The target is a Rap1a immunity protein domain-containing protein from Sphingomonas.

Target sequence: MGAVVLTGGALLDDCRAKGSRRERCEAYVHGVIDATTTLAQSAGGNLLCIPTSATMDQIVGSVAGFIASAPAERHMTASSLSIYALQRAYPCPE

Starting antibody Fv, with VH and VL each numbered sequentially: VH: EVQLQQSGPELVKPGASVKVSCKASGYKILFHPMYWVKQSHGKSLEWIGYIHSFIDMISYNQKFKGKATLTVDKSSSTAFMHLNSLTSEDSAVYYCARTKRSRESAMDYWGQGTSVTVSS VL: DIVLTQSPASLAVSLGQRATISCKASQSVDDDGHKWLNWYQQKPGQPPKLLIYAASYRQSAIPARFSGSGSGTDFTLNIHPVQEEDAATYYCQQDYYSPYTFGGGTKLEIK

Predicted structure:
Amino acid sequence: MGAVVLTGGALLDDCRAKGSRRERCEAYVHGVIDATTTLAQSAGGNLLCIPTSATMDQIVGSVAGFIASAPAERHMTASSLSIYALQRAYPCPE
Amino acid sequence: EVQLQQSGPELVKPGASVKVSCKASGYKILFHPMYWVKQSHGKSLEWIGYIHSFIDMISYNQKFKGKATLTVDKSSSTAFMHLNSLTSEDSAVYYCARTKRSRESAMDYWGQGTSVTVSS
Amino acid sequence: DIVLTQSPASLAVSLGQRATISCKASQSVDDDGHKWLNWYQQKPGQPPKLLIYAASYRQSAIPARFSGSGSGTDFTLNIHPVQEEDAATYYCQQDYYSPYTFGGGTKLEIK
């Protein structure tokens, strides 16, 4: 399989689907959160502050909602769009 | 203290290019997307785009695609906006502004503005 | 694009009275309880200054006489009591649907 970067549009489609496609969306977003947390900490801070009470449905909803609200950006990488969507929804206090 | 210090006024001829700088201090530029905003004389504000330097994501208002190019030099904490092929319609004050870290992308700190005048 | 229509375009209000500025969006800017509408004040020769974010939350150091309300497509900025230093142009701005857009502005004068 060639190296293909998932687009925001493709992620949005998965997040709106049911079954294995929805599970793929959830796993992707979870991985993005974990990687972002590690990288932000190595850069001396935090980018996302997701409360432990947040459900995966809420988290995915934030990601899907943002991508849907930015149609001109849907060609960008799903990871970048997910990270910014989650920063907007779950910002860290200053 | 959060500050955004922009480069000085530019008087240029049609067809030229200009690069506006925005030096950020008092915070980590990595964690706050930088917005750029145009204000033509006596008129409302137009969002040009933003750059998120942590994820290297750049989003443009379609109106400014091809006109503006946004970059960040992380080592100097300086954002830049390059405007090409200038015409009299590009004459405006240009602002950089950072987004709030709490709640959403409201612009809580603004640079002082850079006046760009394109003489016809 | 979401068009933000401010009314009135200008108003003159007596010192101590109430100024009411309306911002109407062409589409809803509410999403899952979040209201993606902000208000800025701009005086001549100065950059805009954030007053209200998320429709109703005052930015740090903004006096309590500034308040915001509304939801969906209809939002309001109130200034009560109006003081001399409130003479300025006020802009609403949405950051929900890209491209993000500003209202046309409302100029407030003190009679």

All structures and binding effects described here are computed predictions, not measurements.

## Candidate 1

VH R101 hydrogen-bonds to the backbone of target N46 and rests against E94. VH L30 grazes target A43, and VL G33 has no steady contact. True or false: VH L30I + VH R101G + VL G33L strengthens binding to the target.

Result: True, predicted binding improves, and this becomes the current lead.

The new residues touch the target only lightly: VH I30 at A43 and L47, VH G101 at P91, and VL L33 at S62, A89 and Y90. Elsewhere, VL H34 meets target A89 and VL Y100 gains a hydrogen bond to target R88. The benefit may be indirect, and no single mutation can claim it.

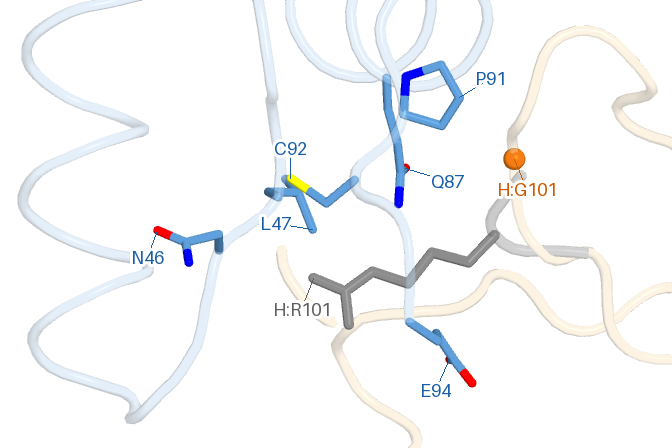
VH R101G near target N46, P91 and E94, with the old side chain gray, the new residue orange and the target's residues blue. These views use one predicted model apiece and draw its polar contacts as dashes; some don't hold up in repeat predictions, and the text doesn't count them.

## Candidate 2

VH F54 lies against target L39, A40 and L47, and VH I55 against target S80 and I83. VL Y100 hydrogen-bonds to target R88. What's the binding outcome of VH F54I + VH I55Y + VL Y100F?

Result: A large predicted reduction. The current lead stays.

The complex cannot be modelled reliably, so there are no new contacts to explain the loss.

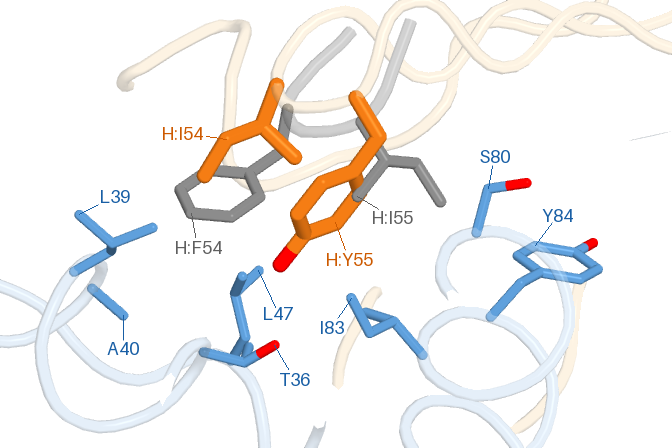
VH F54I + VH I55Y beside target L39, A40, L47, S80 and I83.

## Candidate 3

VH F31 covers target A40 and A43 through L47, VH T99 brushes target Y84, and the VL Y96 backbone hydrogen-bonds to target S69. Does VH F31H + VH T99R + VL Y96I help or hurt?

Result: It hurts predicted binding badly.

VH H31 keeps a backbone hydrogen bond to target Q87 but loses the phenylalanine's packing, perhaps because histidine is smaller and more polar. VH R99 reaches target R88, while VL I96 and VL S98 lose their backbone bonds to target S69. Either region could account for the drop.

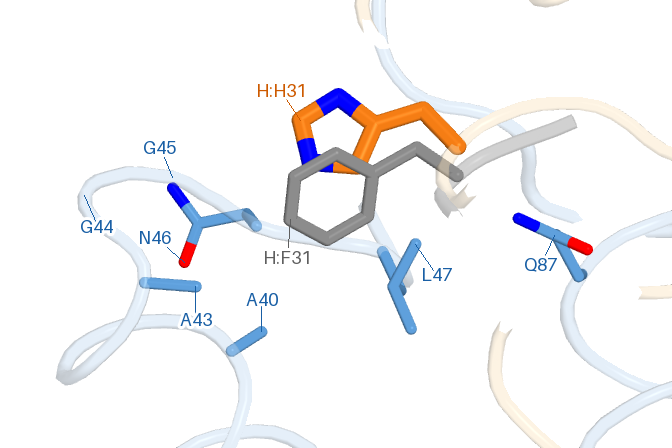
VH F31H beside target A40, A43 through L47, and Q87.

## Candidate 4

VH F54 occupies the nonpolar patch of target L39, A40 and L47. VH S102 skims target R88 and P91, and VL L33 skims target S62, A89 and Y90. Would VH F54Y + VH S102W + VL L33T help or hurt the interaction with the target?

Result: Hurt, by a wide predicted margin.

No dependable binding arrangement emerges, which leaves the cause unresolved.

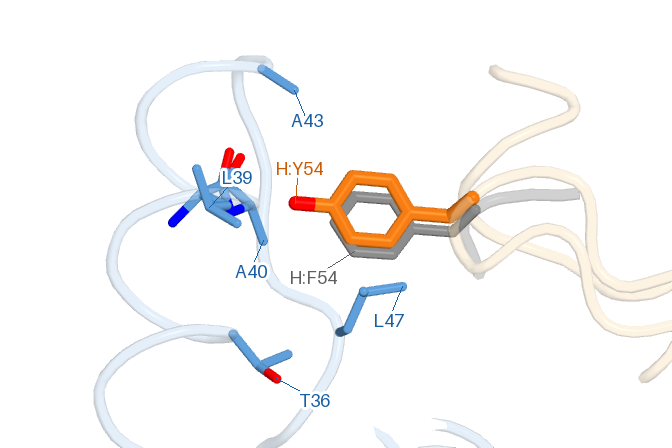
VH F54Y beside target L39, A40 and L47.

## Candidate 5

VH H52 contacts target L47 and Y84 and hydrogen-bonds to Q87. VH F54 sits on target L39, A40 and L47, while VH S102 grazes target R88 and P91. Would the VH H52A + VH F54Y + VH S102K variant hurt the binder's grip on the target?

Result: Yes, it is predicted to weaken binding greatly.

VH A52 has no steady contact, and VH K102 only brushes target P91. VH Y54 keeps target L47 and hydrogen-bonds to Q87, but leaves L39 and A40. The polar contact probably cannot replace so much nonpolar packing.

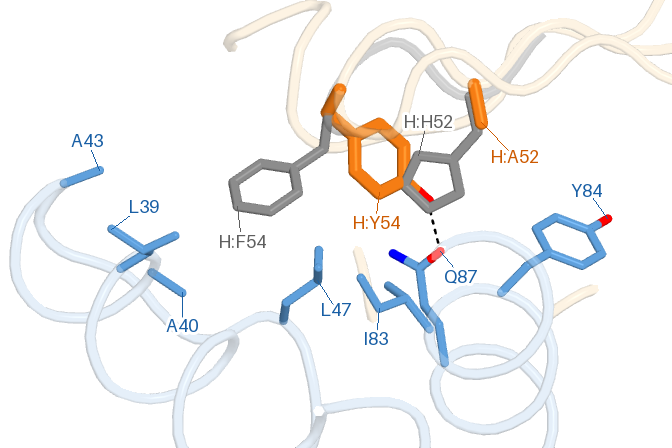
VH H52A + VH F54Y near target L39, A40, L47, Y84 and Q87.

## Candidate 6

VL Y100 hydrogen-bonds to target R88. Assume VL Y100W is introduced. Is binding to the target predicted to drop?

Result: No, it's predicted to rise, and this becomes the current lead.

The tryptophan gives up that bond and settles against target Y84. Some packing disappears elsewhere, including that of VH H52 on target Y84. Because the mutation comes alone, the gain belongs to it: a broad indole beside an aromatic neighbour appears to be worth more than the old hydrogen bond.

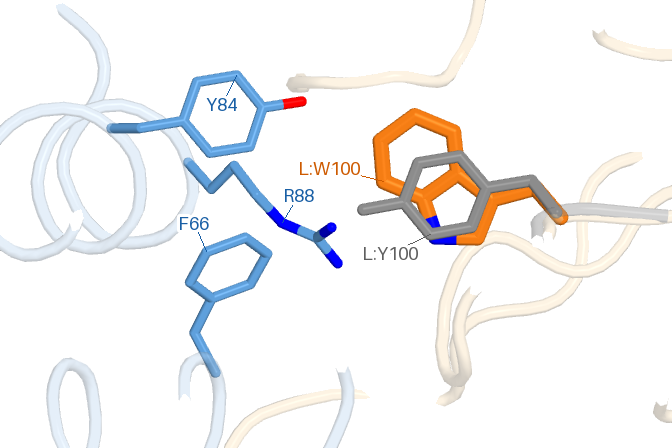
VL Y100W with target F66, Y84 and R88.

## Candidate 7

VH I29 has no steady contact, VH S102 grazes target P91, and VH E104 grazes target R88 and P91. True or false: VH I29F + VH S102K + VH E104N strengthens binding to the target.

Result: False; predicted binding is essentially unchanged, and the current lead stays.

VH F29 still finds no partner, VH K102 brushes target P91, and VH N104 brushes target R88. Marginal contacts remain marginal, which probably explains the tie.

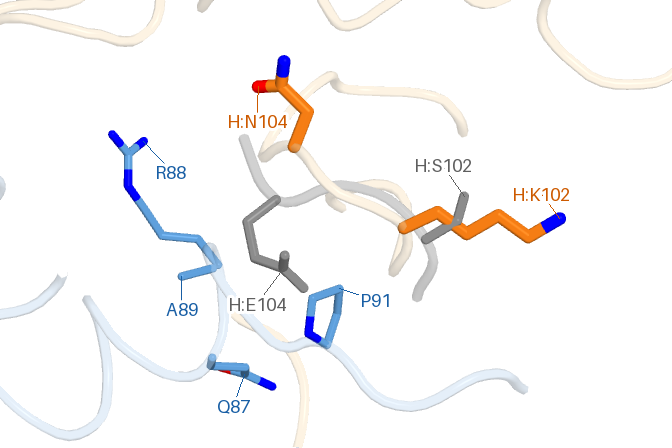
VH S102K + VH E104N near target R88, A89 and P91.

## Candidate 8

VH H52 touches target L47 and hydrogen-bonds to Q87, and VH S102 skims target P91. VL S98 pairs backbone to backbone with target S69 and contacts A70. What's the binding outcome of VH H52F + VH S102K + VL S98T?

Result: A predicted improvement. All three mutations enter the current lead.

VH F52 nestles among target L47, I83, Y84 and Q87, a largely nonpolar site that plausibly prefers phenylalanine. VL T98 keeps the serine's contacts and adds a hydrogen bond to the target S69 backbone. VH K102 still only skims target P91, so the other two are likelier contributors, though neither is tested alone.

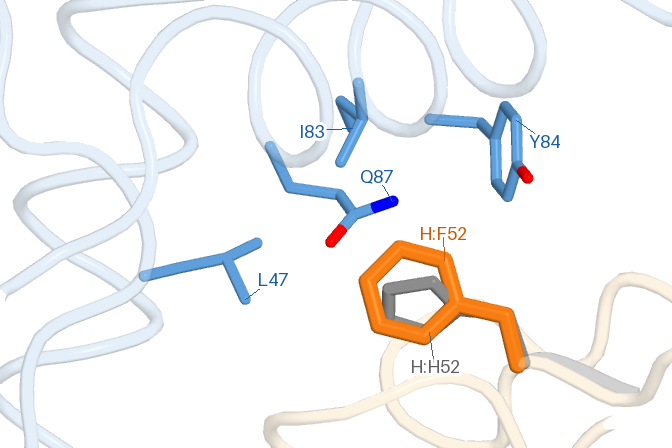
VH H52F among target L47, I83, Y84 and Q87.

## Candidate 9

VH F54 covers target L39, A40 and L47. VH R103 rests on target A89 and hydrogen-bonds to its backbone, and the VL Y96 backbone bonds to target S69. Does VH F54Y + VH R103L + VL Y96L help or hurt?

Result: It hurts, and the predicted loss is large.

VH Y54 bonds to the target A40 backbone but leaves L39. VH L103, lacking a polar side chain, loses target A89, while VL L96 keeps its backbone bond. VH F54Y again accompanies a steep loss, suggesting that the patch disfavors a hydroxyl, although other mutations are present each time.

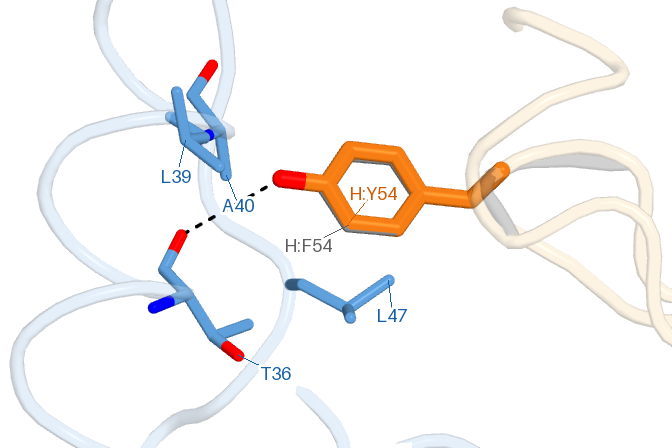
VH F54Y with target T36, L39, A40 and L47.

## Candidate 10

VH F31 spans target A40, A43, G44, G45 and L47. VH Y50 leans on target Y84, and VH F52 on target L47, I83, Y84 and Q87. Would VH F31I + VH Y50F + VH F52Y help or hurt the interaction with the target?

Result: Hurt; computed binding falls sharply.

VH I31 loses steady contact, while VH F50 stays on target Y84. VH Y52 hydrogen-bonds to target Q87 but gives up L47 and I83. Lost packing is the likely cause, since a branched isoleucine may not cover a glycine-rich loop as phenylalanine does.

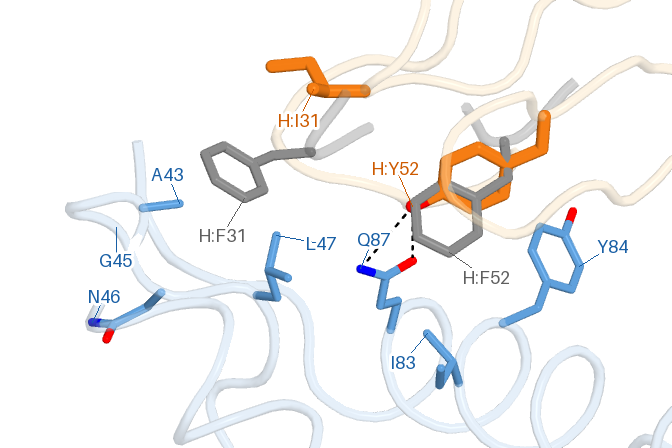
VH F31I + VH F52Y near target A43, G45, L47, I83, Y84 and Q87.

## Candidate 11

VH S59 hydrogen-bonds to target E73, VH H32 grazes target E94, and VL W100 lies against target Y84. Would the VH H32K + VH S59E + VL W100F variant hurt the binder's grip on the target?

Result: Yes, modelled binding is much weaker.

VH E59 puts a negative charge beside target E73, probably turning a favorable contact into repulsion. The smaller VL F100 only skims target Y84 and R88, which may add to the loss. VH K32 brushes target E94 without forming a salt bridge.

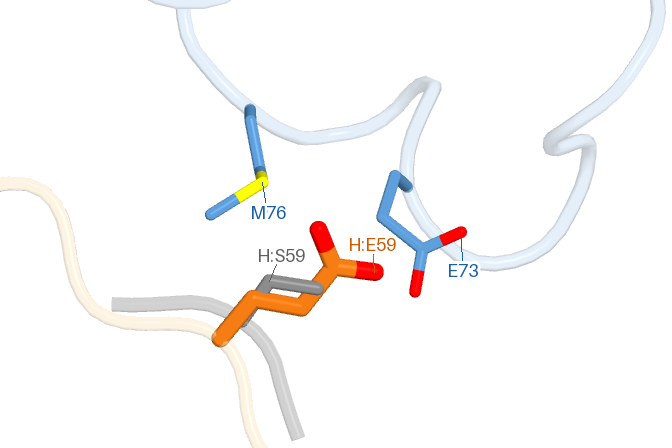
VH S59E beside target E73 and M76.

## Candidate 12

VH Y50 contacts target Y84, and VH I55 contacts target S80 and I83. VH E104 pairs its backbone with that of target R88 and rests on A89. Assume VH Y50D + VH I55Q + VH E104L is introduced. Is binding predicted to drop?

Result: Yes, it's predicted to drop.

VH D50 hydrogen-bonds to target Y84, and VH Q55 to the target S80 backbone. However, VH L104 loses the backbone pairing, and VL W100 leaves target Y84. Burying polar groups strips away their water, a cost the new bonds may not repay.

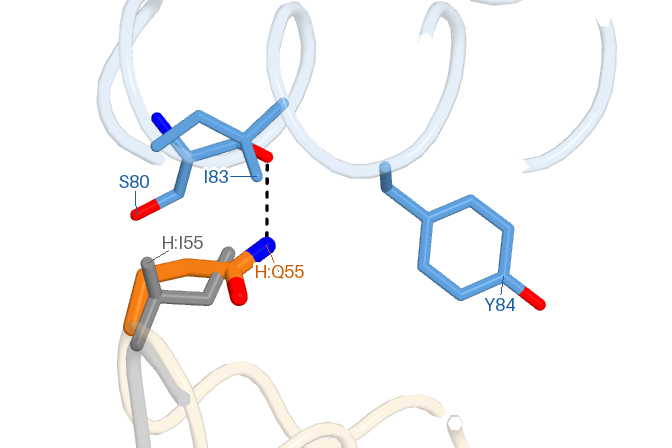
VH I55Q with target S80, I83 and Y84.

## Candidate 13

VH Y50 rests on target Y84, VH Y109 grazes target E94, and VL Y97 lies over target S69 and P71. True or false: VH Y50T + VH Y109S + VL Y97S strengthens binding to the target.

Result: False; predicted binding gets weaker.

VH T50 scarcely reaches target Y84, and VH S109 has no steady contact. VL S97 gains a hydrogen bond to the target S69 backbone but loses P71. These small side chains probably leave bare the surface that the rings cover.

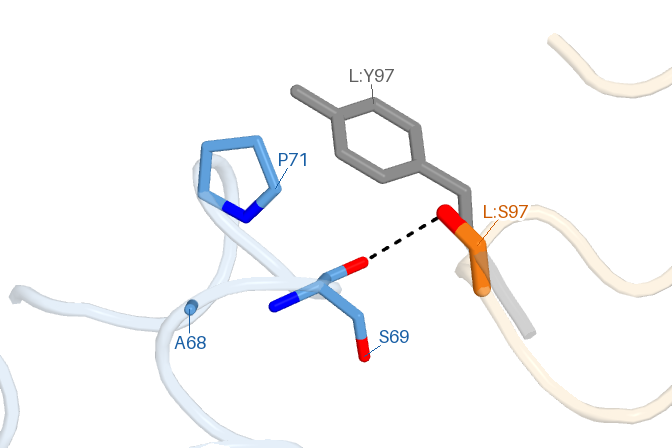
VL Y97S beside target A68, S69 and P71.

## Candidate 14

VH F52 fits among target L47, I83, Y84 and Q87. What's the binding outcome of VH F52W?

Result: A predicted reduction.

Tryptophan touches the same residues, while VH M57 loses target M76. The contacts explain little, but this lone mutation suggests that the site has limited room for a larger ring.

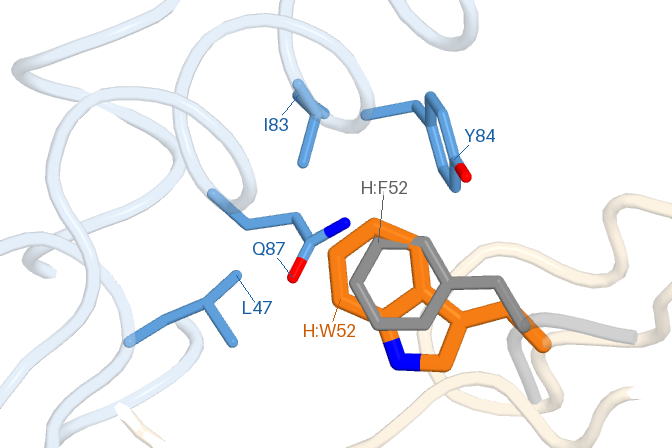
VH F52W among target L47, I83, Y84 and Q87.

## Candidate 15

VH R98 forms a salt bridge with target E94, and VL L33 grazes target G61 and S62. VL T98 bonds to target S69 through both backbone and side chain. Does VH R98K + VL L33Y + VL T98E help or hurt?

Result: It hurts predicted binding.

VH K98 keeps the salt bridge, and VL Y33 gains packing against target Q58 and G61. VL E98 loses the side-chain hydrogen bond and brings a negative charge near target E73, making it the likeliest cause.

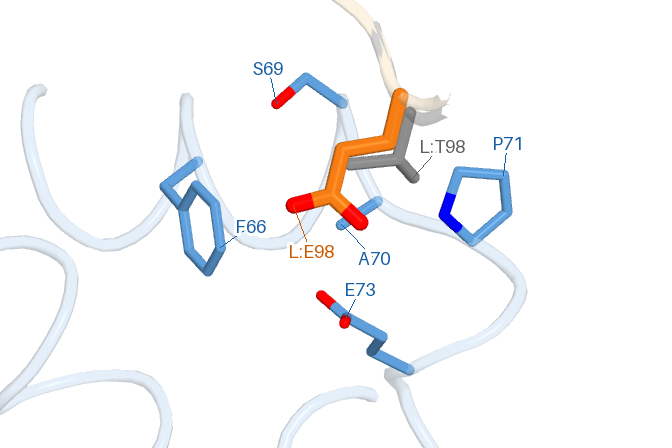
VL T98E near target S69, A70 and E73.

## Candidate 16

VH P33 sits against target Y84 and Q87. Would VH P33Q help or hurt the interaction with the target?

Result: Hurt, with a large predicted loss.

This happens even though glutamine hydrogen-bonds to both residues. VL W100 also shifts from target Y84 to F66 and R88. Proline's compact, rigid ring may shape the loop and preserve a fit that a longer, flexible side chain disturbs.

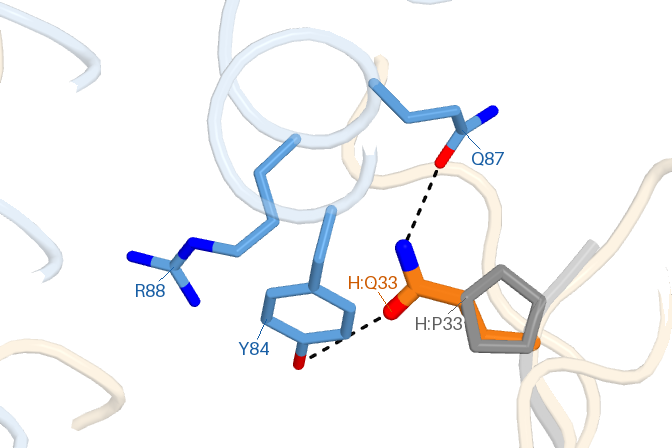
VH P33Q with target Y84, Q87 and R88.

## Candidate 17

VL Y97 covers target S69 and P71. Would the VL Y97W variant hurt the binder's grip on the target?

Result: No, binding is expected to hold steady. The current lead is kept.

Tryptophan covers the same residues. Either aromatic ring seems sufficient here, with no evident benefit from extra size.

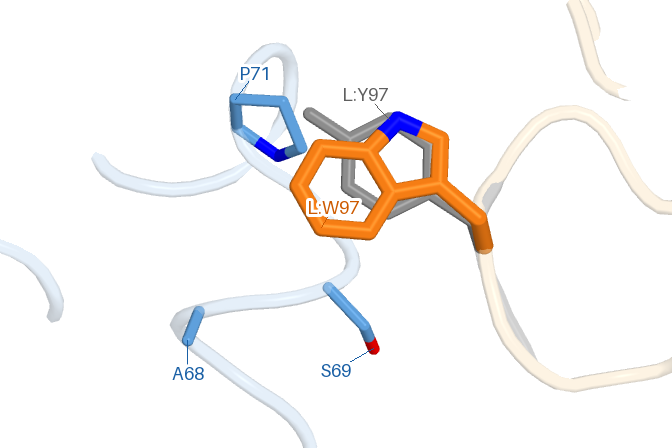
VL Y97W beside target A68, S69 and P71.

## Candidate 18

VH Y35 hydrogen-bonds to target Y84. VH G101 skims target P91 through E94, and VH Y109 grazes target E94. Assume VH Y35L + VH G101F + VH Y109K is introduced. Is binding predicted to drop?

Result: Yes, it's predicted to drop steeply.

VH F101 rests against target E94, but neither VH L35 nor VH K109 holds a contact. Losing the bond to target Y84 may matter, as may losing glycine's flexibility, and these effects cannot be separated here.

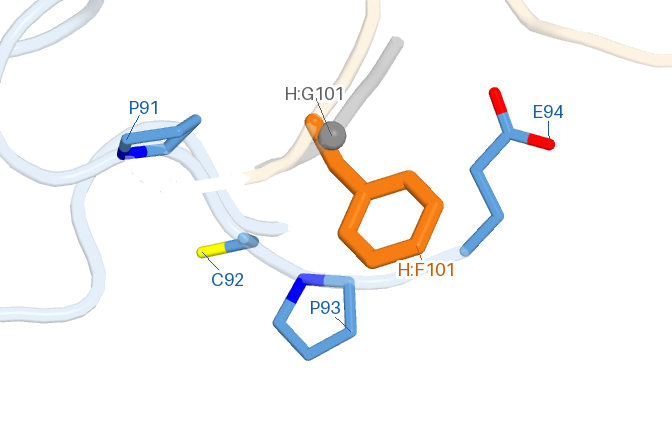
VH G101F beside target P91, C92, P93 and E94.

## What does this target want from a binder?

The best design is candidate 8, predicted to bind far better than the start. It carries VH L30I + VH H52F + VH R101G + VH S102K + VL G33L + VL S98T + VL Y100W.

Final sequence: VH: EVQLQQSGPELVKPGASVKVSCKASGYKIIFHPMYWVKQSHGKSLEWIGYIFSFIDMISYNQKFKGKATLTVDKSSSTAFMHLNSLTSEDSAVYYCARTKGKRESAMDYWGQGTSVTVSS VL: DIVLTQSPASLAVSLGQRATISCKASQSVDDDLHKWLNWYQQKPGQPPKLLIYAASYRQSAIPARFSGSGSGTDFTLNIHPVQEEDAATYYCQQDYYTPWTFGGGTKLEIK

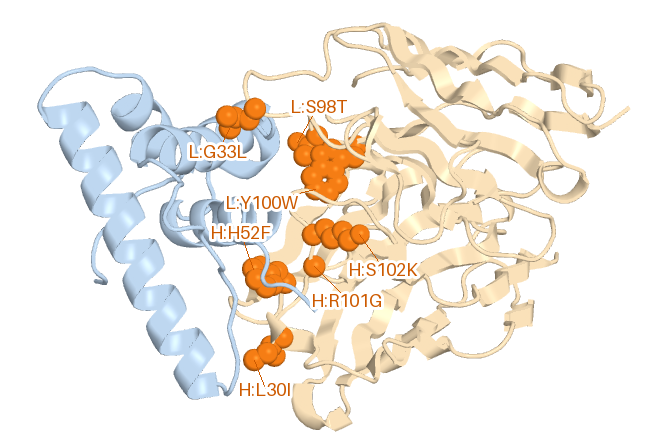
The whole final complex, with the target pale blue, the binder pale orange and side chains that differ from the start as orange spheres.

The predictions favor a close, largely aromatic fit around target Y84: proline at VH 33, tyrosines at VH 35 and 50, phenylalanine at VH 52 and tryptophan at VL 100. Single mutations support VH P33 over glutamine, VH F52 over tryptophan and VL W100 over tyrosine. Grouped mutations suggest keeping VH F31 and VH F54 over the target surface from L39 to L47, with nonpolar VH I55 and VH M57 near target S80.

Around this core, the favored design uses small hydroxyl side chains, with VH S59 bonding to target E73 and VL T98 to target S69. Arginines at VH 98 and 103 engage target E94 and A89 respectively, and either tyrosine or tryptophan serves at VL 97.

The predictions argue against acidic residues near target E73, extra bulk at VH 52, and giving up snug nonpolar packing to gain hydrogen bonds.